# Substitutions in an antibody Fv against a GYF domain

The starting design is an antibody Fv that sits on its target, a GYF domain-containing protein from Actinomycetota, through its heavy-chain loops.

Starting design: VH: EVQLVESGGGLVQPGGSLRLSCAASGYTYRLNIDNWVRQAPGKGLEWVGMIIVHTGETRYNQKFKDRFTISVDKSKNTLYLQMNSLRAEDTAVYYCARKPLLPGLRGIQYWGQGTLVTVSS VL: DIQMTQSPSSLSASVGDRVTITCRASKTIDDYLAWYQQKPGKAPKLLIYSASTLQSGVPSRFSGSGSGTDFTLTISSLQPEDFATYYCQQDTKDPSTFGQGTKVEIK

Target: MDEPARWYHLQGEDQHGPLDLDTMRRLVLHGTVRPDTYVWADGMPDWLPAGEVPAVTPPADLRGRLDHWR

All structures and outcomes here are computed predictions, untested by experiment. H: and L: mark the antibody's heavy and light chains, each numbered sequentially; target residues have no prefix.

In CDR-H3, H:Leu102 and H:Pro103 together cover an aromatic patch of Tyr8, Trp40 and Trp47. CDR-H1 lies against Leu10, Tyr38, Asp46 and Trp47, while CDR-H2 reaches Glu13.

## Asparagine in place of H:His54, valine in place of H:Leu102

H:His54 grazes Glu13, and H:Leu102 rests on Trp40, Asp46 and Trp47. Predicted binding is essentially unchanged, so the starting design remains the incumbent. Asparagine still grazes Glu13, and valine keeps only Trp40, suggesting that a smaller hydrophobic residue can serve at H:102.

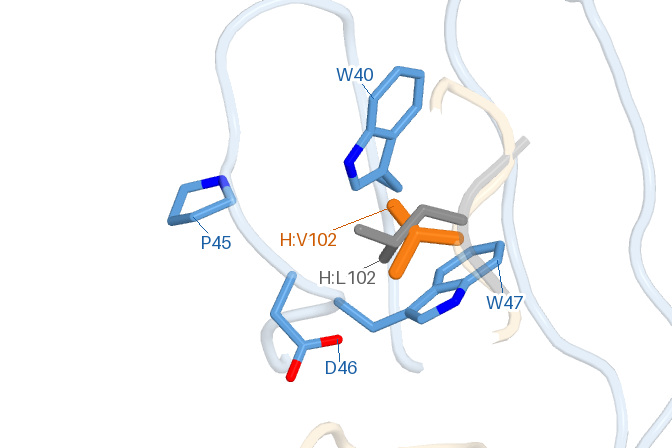
Valine (orange, new) replaces H:Leu102 (gray, old) beside the target's Trp40, Asp46 and Trp47 (blue). Here and below, any dashes link polar atoms that lie close in one sampled model; the text follows the consensus of the predictions, so the two can differ.

## Lysine in place of H:Leu102, asparagine in place of H:Gly104

This variant changes the same leucine along with H:Gly104, which only skims Trp40 and Asp42. Predicted binding is weaker, and no reliable pose emerges. A charge beside two tryptophans may be costly, though the asparagine could also contribute.

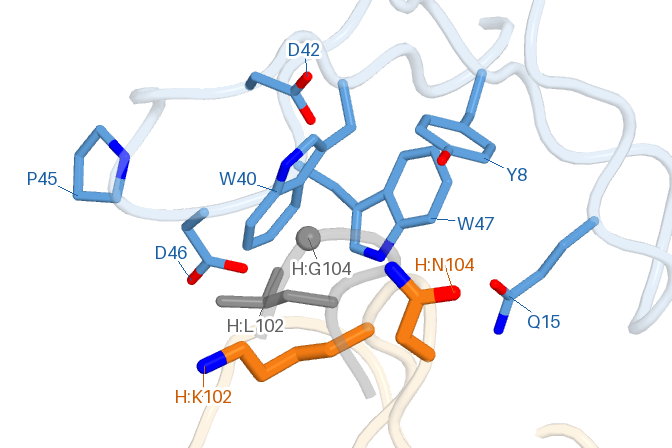
Lysine at H:102 and asparagine at H:104, with Trp40, Asp42 and Trp47.

## Isoleucine in place of H:Leu101, leucine in place of H:Gly104

H:Leu101 hydrogen-bonds to Trp47 through its backbone, while H:Gly104 has no side chain to offer Trp40. The pair is expected to enhance affinity and is carried forward. Isoleucine keeps the backbone bond, leucine lies against Arg6, Trp40 and Asp42, and H:Pro103 gains Gln15. Covering more of the tryptophan's surroundings is a plausible benefit, although this variant does not separate the substitutions.

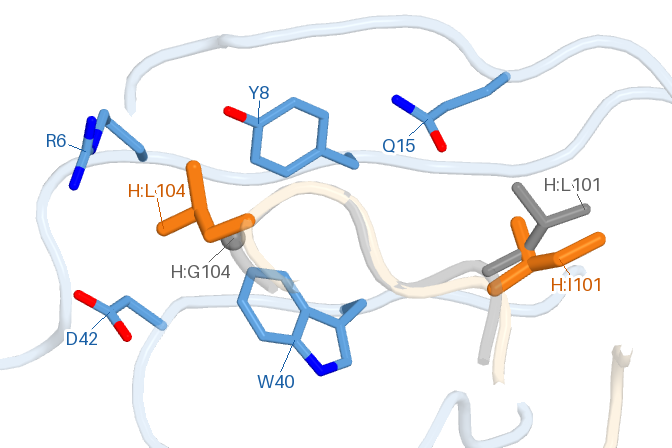
Isoleucine at H:101 and leucine at H:104, with Arg6, Trp40 and Asp42.

## Tyrosine in place of H:Gly107, isoleucine in place of H:Gln109

Neither of these CDR-H3 residues makes lasting contact with the target. Predicted binding is stronger, and this variant becomes the incumbent.

The new residues make no lasting contact either, but the pose shifts. H:Arg30 gains a hydrogen bond to the Trp47 backbone, H:Leu31 and H:His54 meet Tyr38, and H:Tyr27 and H:Tyr29 lose their hold on Asp46. The effect is presumably indirect, perhaps through the shape of the loop.

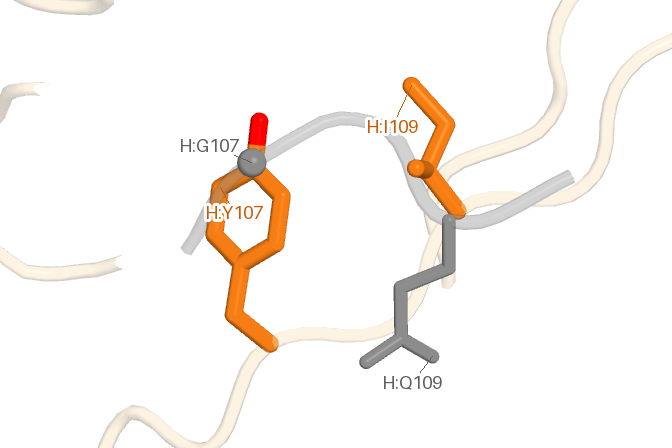
Tyrosine at H:107 and isoleucine at H:109, with the previous binder overlaid on the new pose.

## Glutamate in place of H:Arg30, valine in place of H:Leu105

H:Arg30 lies on Tyr38 and hydrogen-bonds to Asp46 and Trp47; H:Leu105 touches Gln15. These substitutions are expected to reduce affinity. Glutamate gains a hydrogen bond to Tyr38 but loses the one to Trp47, and valine scarcely reaches Gln15. Either loss could matter, as could placing an acid near Asp46.

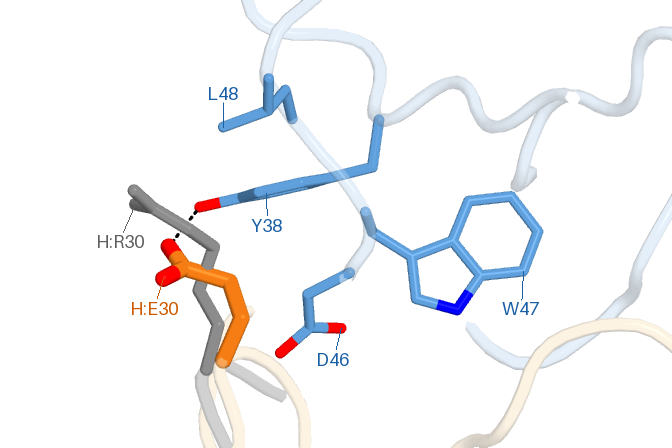
Glutamate at H:30, with Tyr38, Asp46 and Trp47.

## Isoleucine in place of H:Arg30, phenylalanine in place of H:Ile101

Both outgoing residues hydrogen-bond to Trp47, with H:Arg30 also touching Tyr38 and H:Ile101 touching Leu10. Predicted binding is far weaker. Without a trustworthy pose, the cause is conjecture: isoleucine lacks a polar tip, and the phenyl ring may crowd the interface.

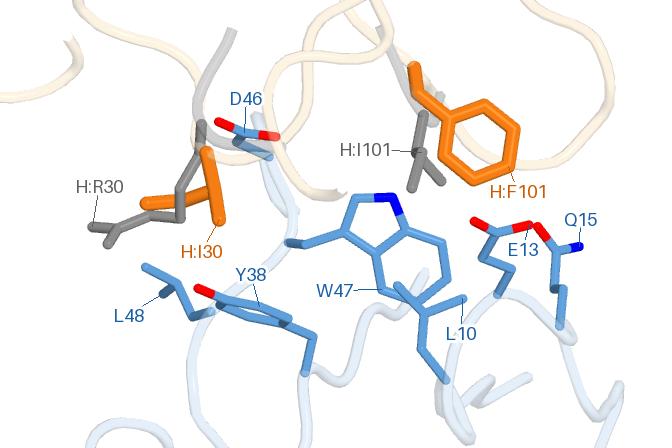
Isoleucine at H:30 and phenylalanine at H:101, with Leu10, Tyr38 and Trp47.

## Glutamine in place of H:Ile52, tyrosine in place of H:Leu104

H:Ile52 rests against Glu13. H:Leu104 now covers Tyr8 and Trp40, its backbone bonded to Gln15. A large loss of affinity is predicted, and the complex cannot be placed with confidence. Both substitutions add polar groups where aliphatic side chains were packed, so either might be responsible.

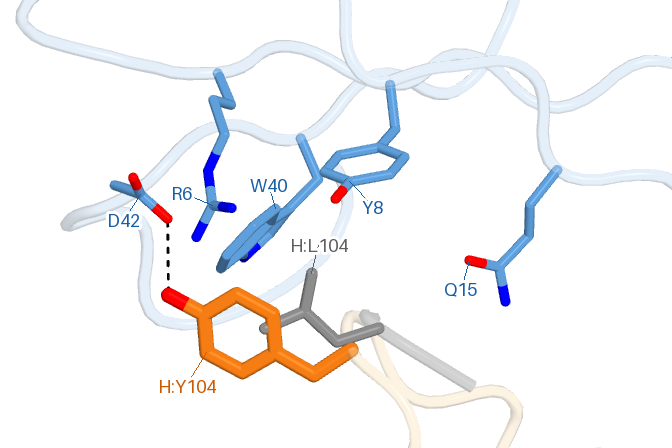
Tyrosine at H:104, with Tyr8, Gln15 and Trp40.

## Leucine in place of H:Lys99

H:Lys99, near the base of CDR-H3, has no persistent partner on the target. This substitution alone is expected to reduce affinity sharply, and it leaves no dependable pose. Interface contacts do not explain the loss; the lysine may support the loop's conformation.

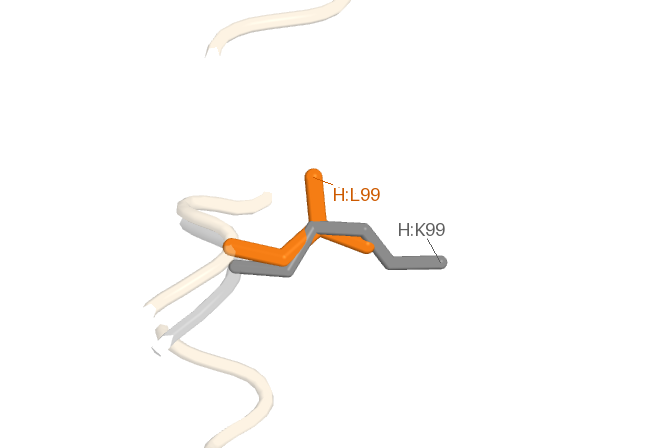
Leucine in place of H:Lys99, with no target residue near enough to show.

## Lysine in place of H:Arg30, glycine in place of H:Leu104

The arginine engages Tyr38, Asp46 and Trp47, and the leucine side chain covers Tyr8 and Trp40. Predicted binding is weaker. Lysine reproduces the arginine's contacts and H:Ile101 gains packing against Trp47, but glycine retains only the backbone bond to Gln15. Uncovering the aromatic rings seems the likelier cause, though it is not isolated.

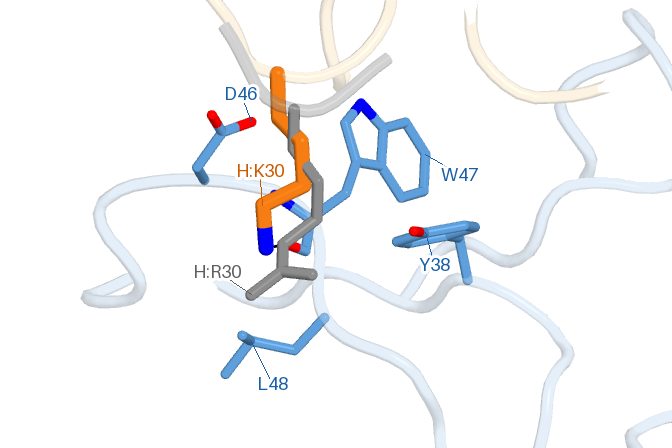
Lysine at H:30, with Tyr38, Asp46 and Trp47.

## Alanine in place of H:Leu31

H:Leu31, in CDR-H1, sits against Tyr38 and Trp47. Shortening it is expected to enhance affinity, and the alanine joins the incumbent. It touches only Tyr38, but H:Ile52 now reaches Gly12 and H:His54 reaches Leu10. Less bulk here probably lets CDR-H2 settle closer.

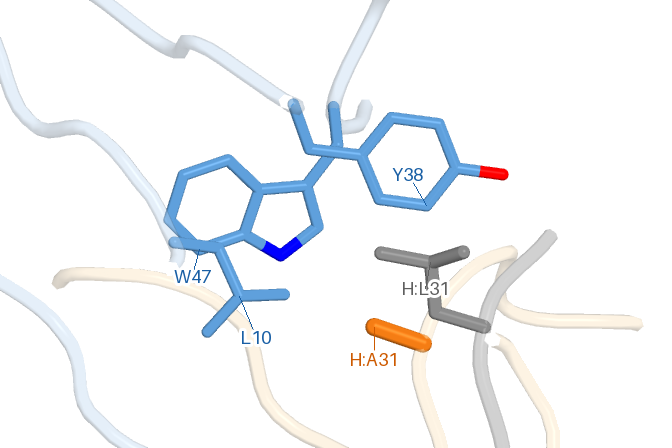
Alanine at H:31, with Leu10, Tyr38 and Trp47.

## Leucine in place of H:Ile101, methionine in place of H:Ile108

H:Ile101 now touches Glu13 and Gln15 besides bonding to Trp47, while H:Ile108 has no stable contact. Predicted binding is about the same, and the incumbent stands. Leucine loses Gln15, methionine finds no partner, and H:Tyr27 regains its hydrogen bond to Asp46. These small changes may offset one another.

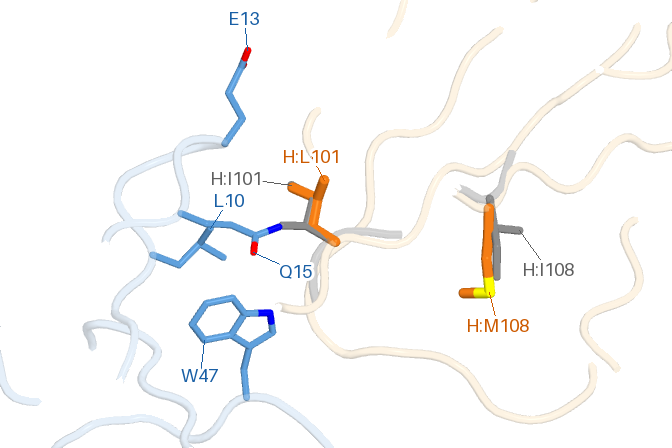
Leucine at H:101 and methionine at H:108, with Glu13, Gln15 and Trp47.

## Isoleucine in place of H:Thr28, lysine in place of H:Pro103

H:Thr28 brushes Asp46, whereas H:Pro103 nestles among Tyr8, Gln15, Trp40 and Trp47. Predicted binding is much weaker. Isoleucine still brushes Asp46. Lysine forms a salt bridge with Asp42 but gives up Gln15 and Trp47, and H:Leu104 loses Trp40. The charge pair apparently cannot replace the proline's close fit.

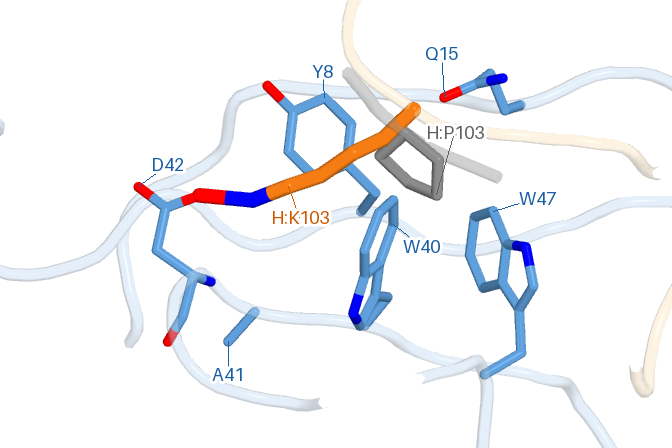
Lysine at H:103, with Tyr8, Trp40, Asp42 and Trp47.

## Glutamate in place of H:Pro103, isoleucine in place of H:Leu104

The proline occupies the aromatic patch, and its neighbor lies on Arg6 and Trp40. This variant is expected to reduce affinity greatly. Glutamate hydrogen-bonds to Gln15 but leaves Trp47, isoleucine loses Arg6, and a salt bridge from L:Lys93 to Asp14 disappears. A flexible, charged side chain again looks ill suited to these rings, though isoleucine may share the cost.

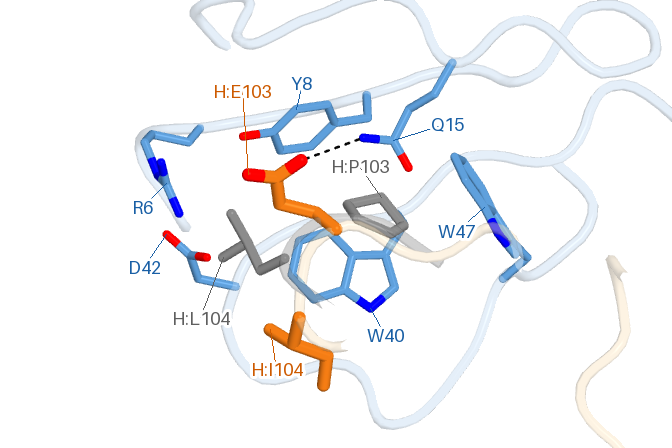
Glutamate at H:103 and isoleucine at H:104, with Arg6, Gln15, Trp40 and Trp47.

## Arginine in place of H:Tyr29, proline in place of H:Arg30

H:Tyr29 hardly meets Asp46, while H:Arg30 lies against Tyr38 and Asp46 and bonds to Asp46 and Trp47. Predicted binding is weaker. The new arginine makes a salt bridge with Asp46, and proline contacts Tyr38, Asp46 and Trp47, with a backbone bond to Tyr38. Losing both earlier hydrogen bonds at H:30 may outweigh those gains.

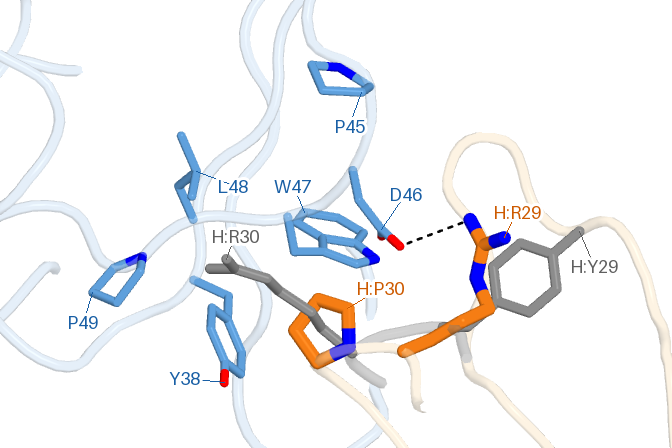
Arginine at H:29 and proline at H:30, with Tyr38, Asp46 and Trp47.

## Leucine in place of H:Ile101

Here H:Ile101, which contacts Glu13, Gln15 and Trp47, changes alone. Expected affinity holds level, so isoleucine stays. Leucine keeps Glu13 and the Trp47 bond but drops Gln15, while L:Lys93 picks up Glu13. The isomers are probably interchangeable because that bond uses the backbone.

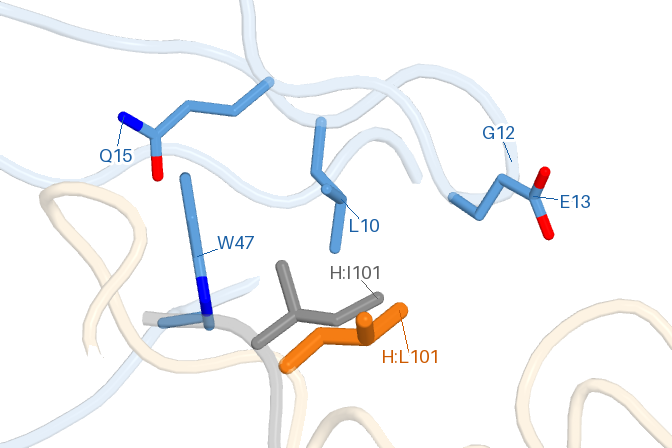
Leucine at H:101, with Glu13, Gln15 and Trp47.

## Arginine in place of H:Ile52

H:Ile52 presses against the target loop at Gly12 and Glu13. With arginine, predicted binding is far weaker. Despite the nearby acid, it finds no stable partner. H:Arg30 gains packing on Trp47, but H:His54 loses Leu10, and the salt bridges from H:Arg59 to Glu13 and L:Lys93 to Asp14 break. The long cation probably disrupts an edge whose acids already have partners.

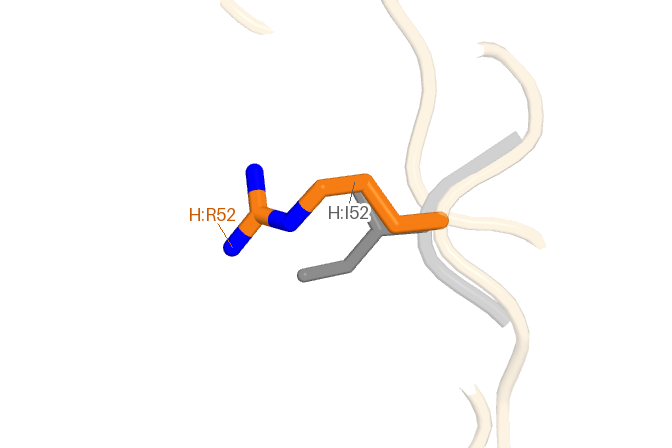
Arginine at H:52, with the previous binder overlaid on the new pose.

## The final design and what the target wants

The best design carries H:Ala31, H:Ile101, H:Leu104, H:Tyr107 and H:Ile109. Its predicted binding is far stronger than the starting design's, with moderate confidence in the modelled interface.

Final design: VH: EVQLVESGGGLVQPGGSLRLSCAASGYTYRANIDNWVRQAPGKGLEWVGMIIVHTGETRYNQKFKDRFTISVDKSKNTLYLQMNSLRAEDTAVYYCARKPILPLLRYIIYWGQGTLVTVSS VL: DIQMTQSPSSLSASVGDRVTITCRASKTIDDYLAWYQQKPGKAPKLLIYSASTLQSGVPSRFSGSGSGTDFTLTISSLQPEDFATYYCQQDTKDPSTFGQGTKVEIK

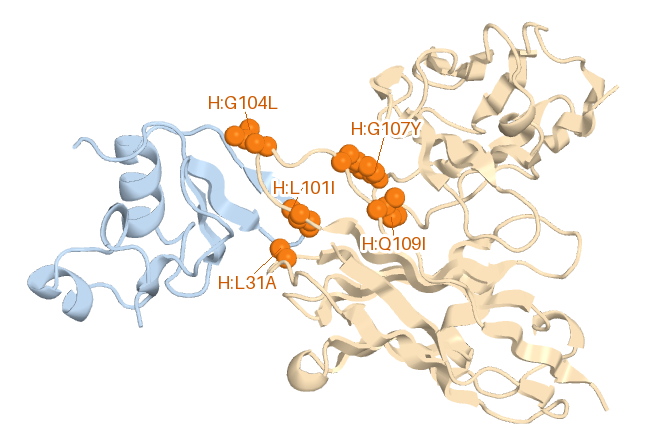
The final complex, with the target pale blue, the binder pale orange and the substituted side chains as orange spheres.

The predictions favor nonpolar CDR-H3 side chains over Tyr8, Trp40 and Trp47: leucine or valine at H:102, proline at H:103 and leucine at H:104. Either leucine or isoleucine suits H:101, whose backbone bonds to Trp47. In CDR-H1, they favor arginine at H:30, hydrogen-bonded to Asp46 and Trp47, beside a small residue at H:31. Along the acidic edge, they favor isoleucine at H:52, with H:Arg59 and L:Lys93 pairing with Glu13 and Asp14.

Away from the interface, they support keeping H:Lys99 and the H:Tyr107 and H:Ile109 pair. They argue against charges on the aromatic patch, arginine at H:52, and trading established packing or hydrogen bonds for a new salt bridge.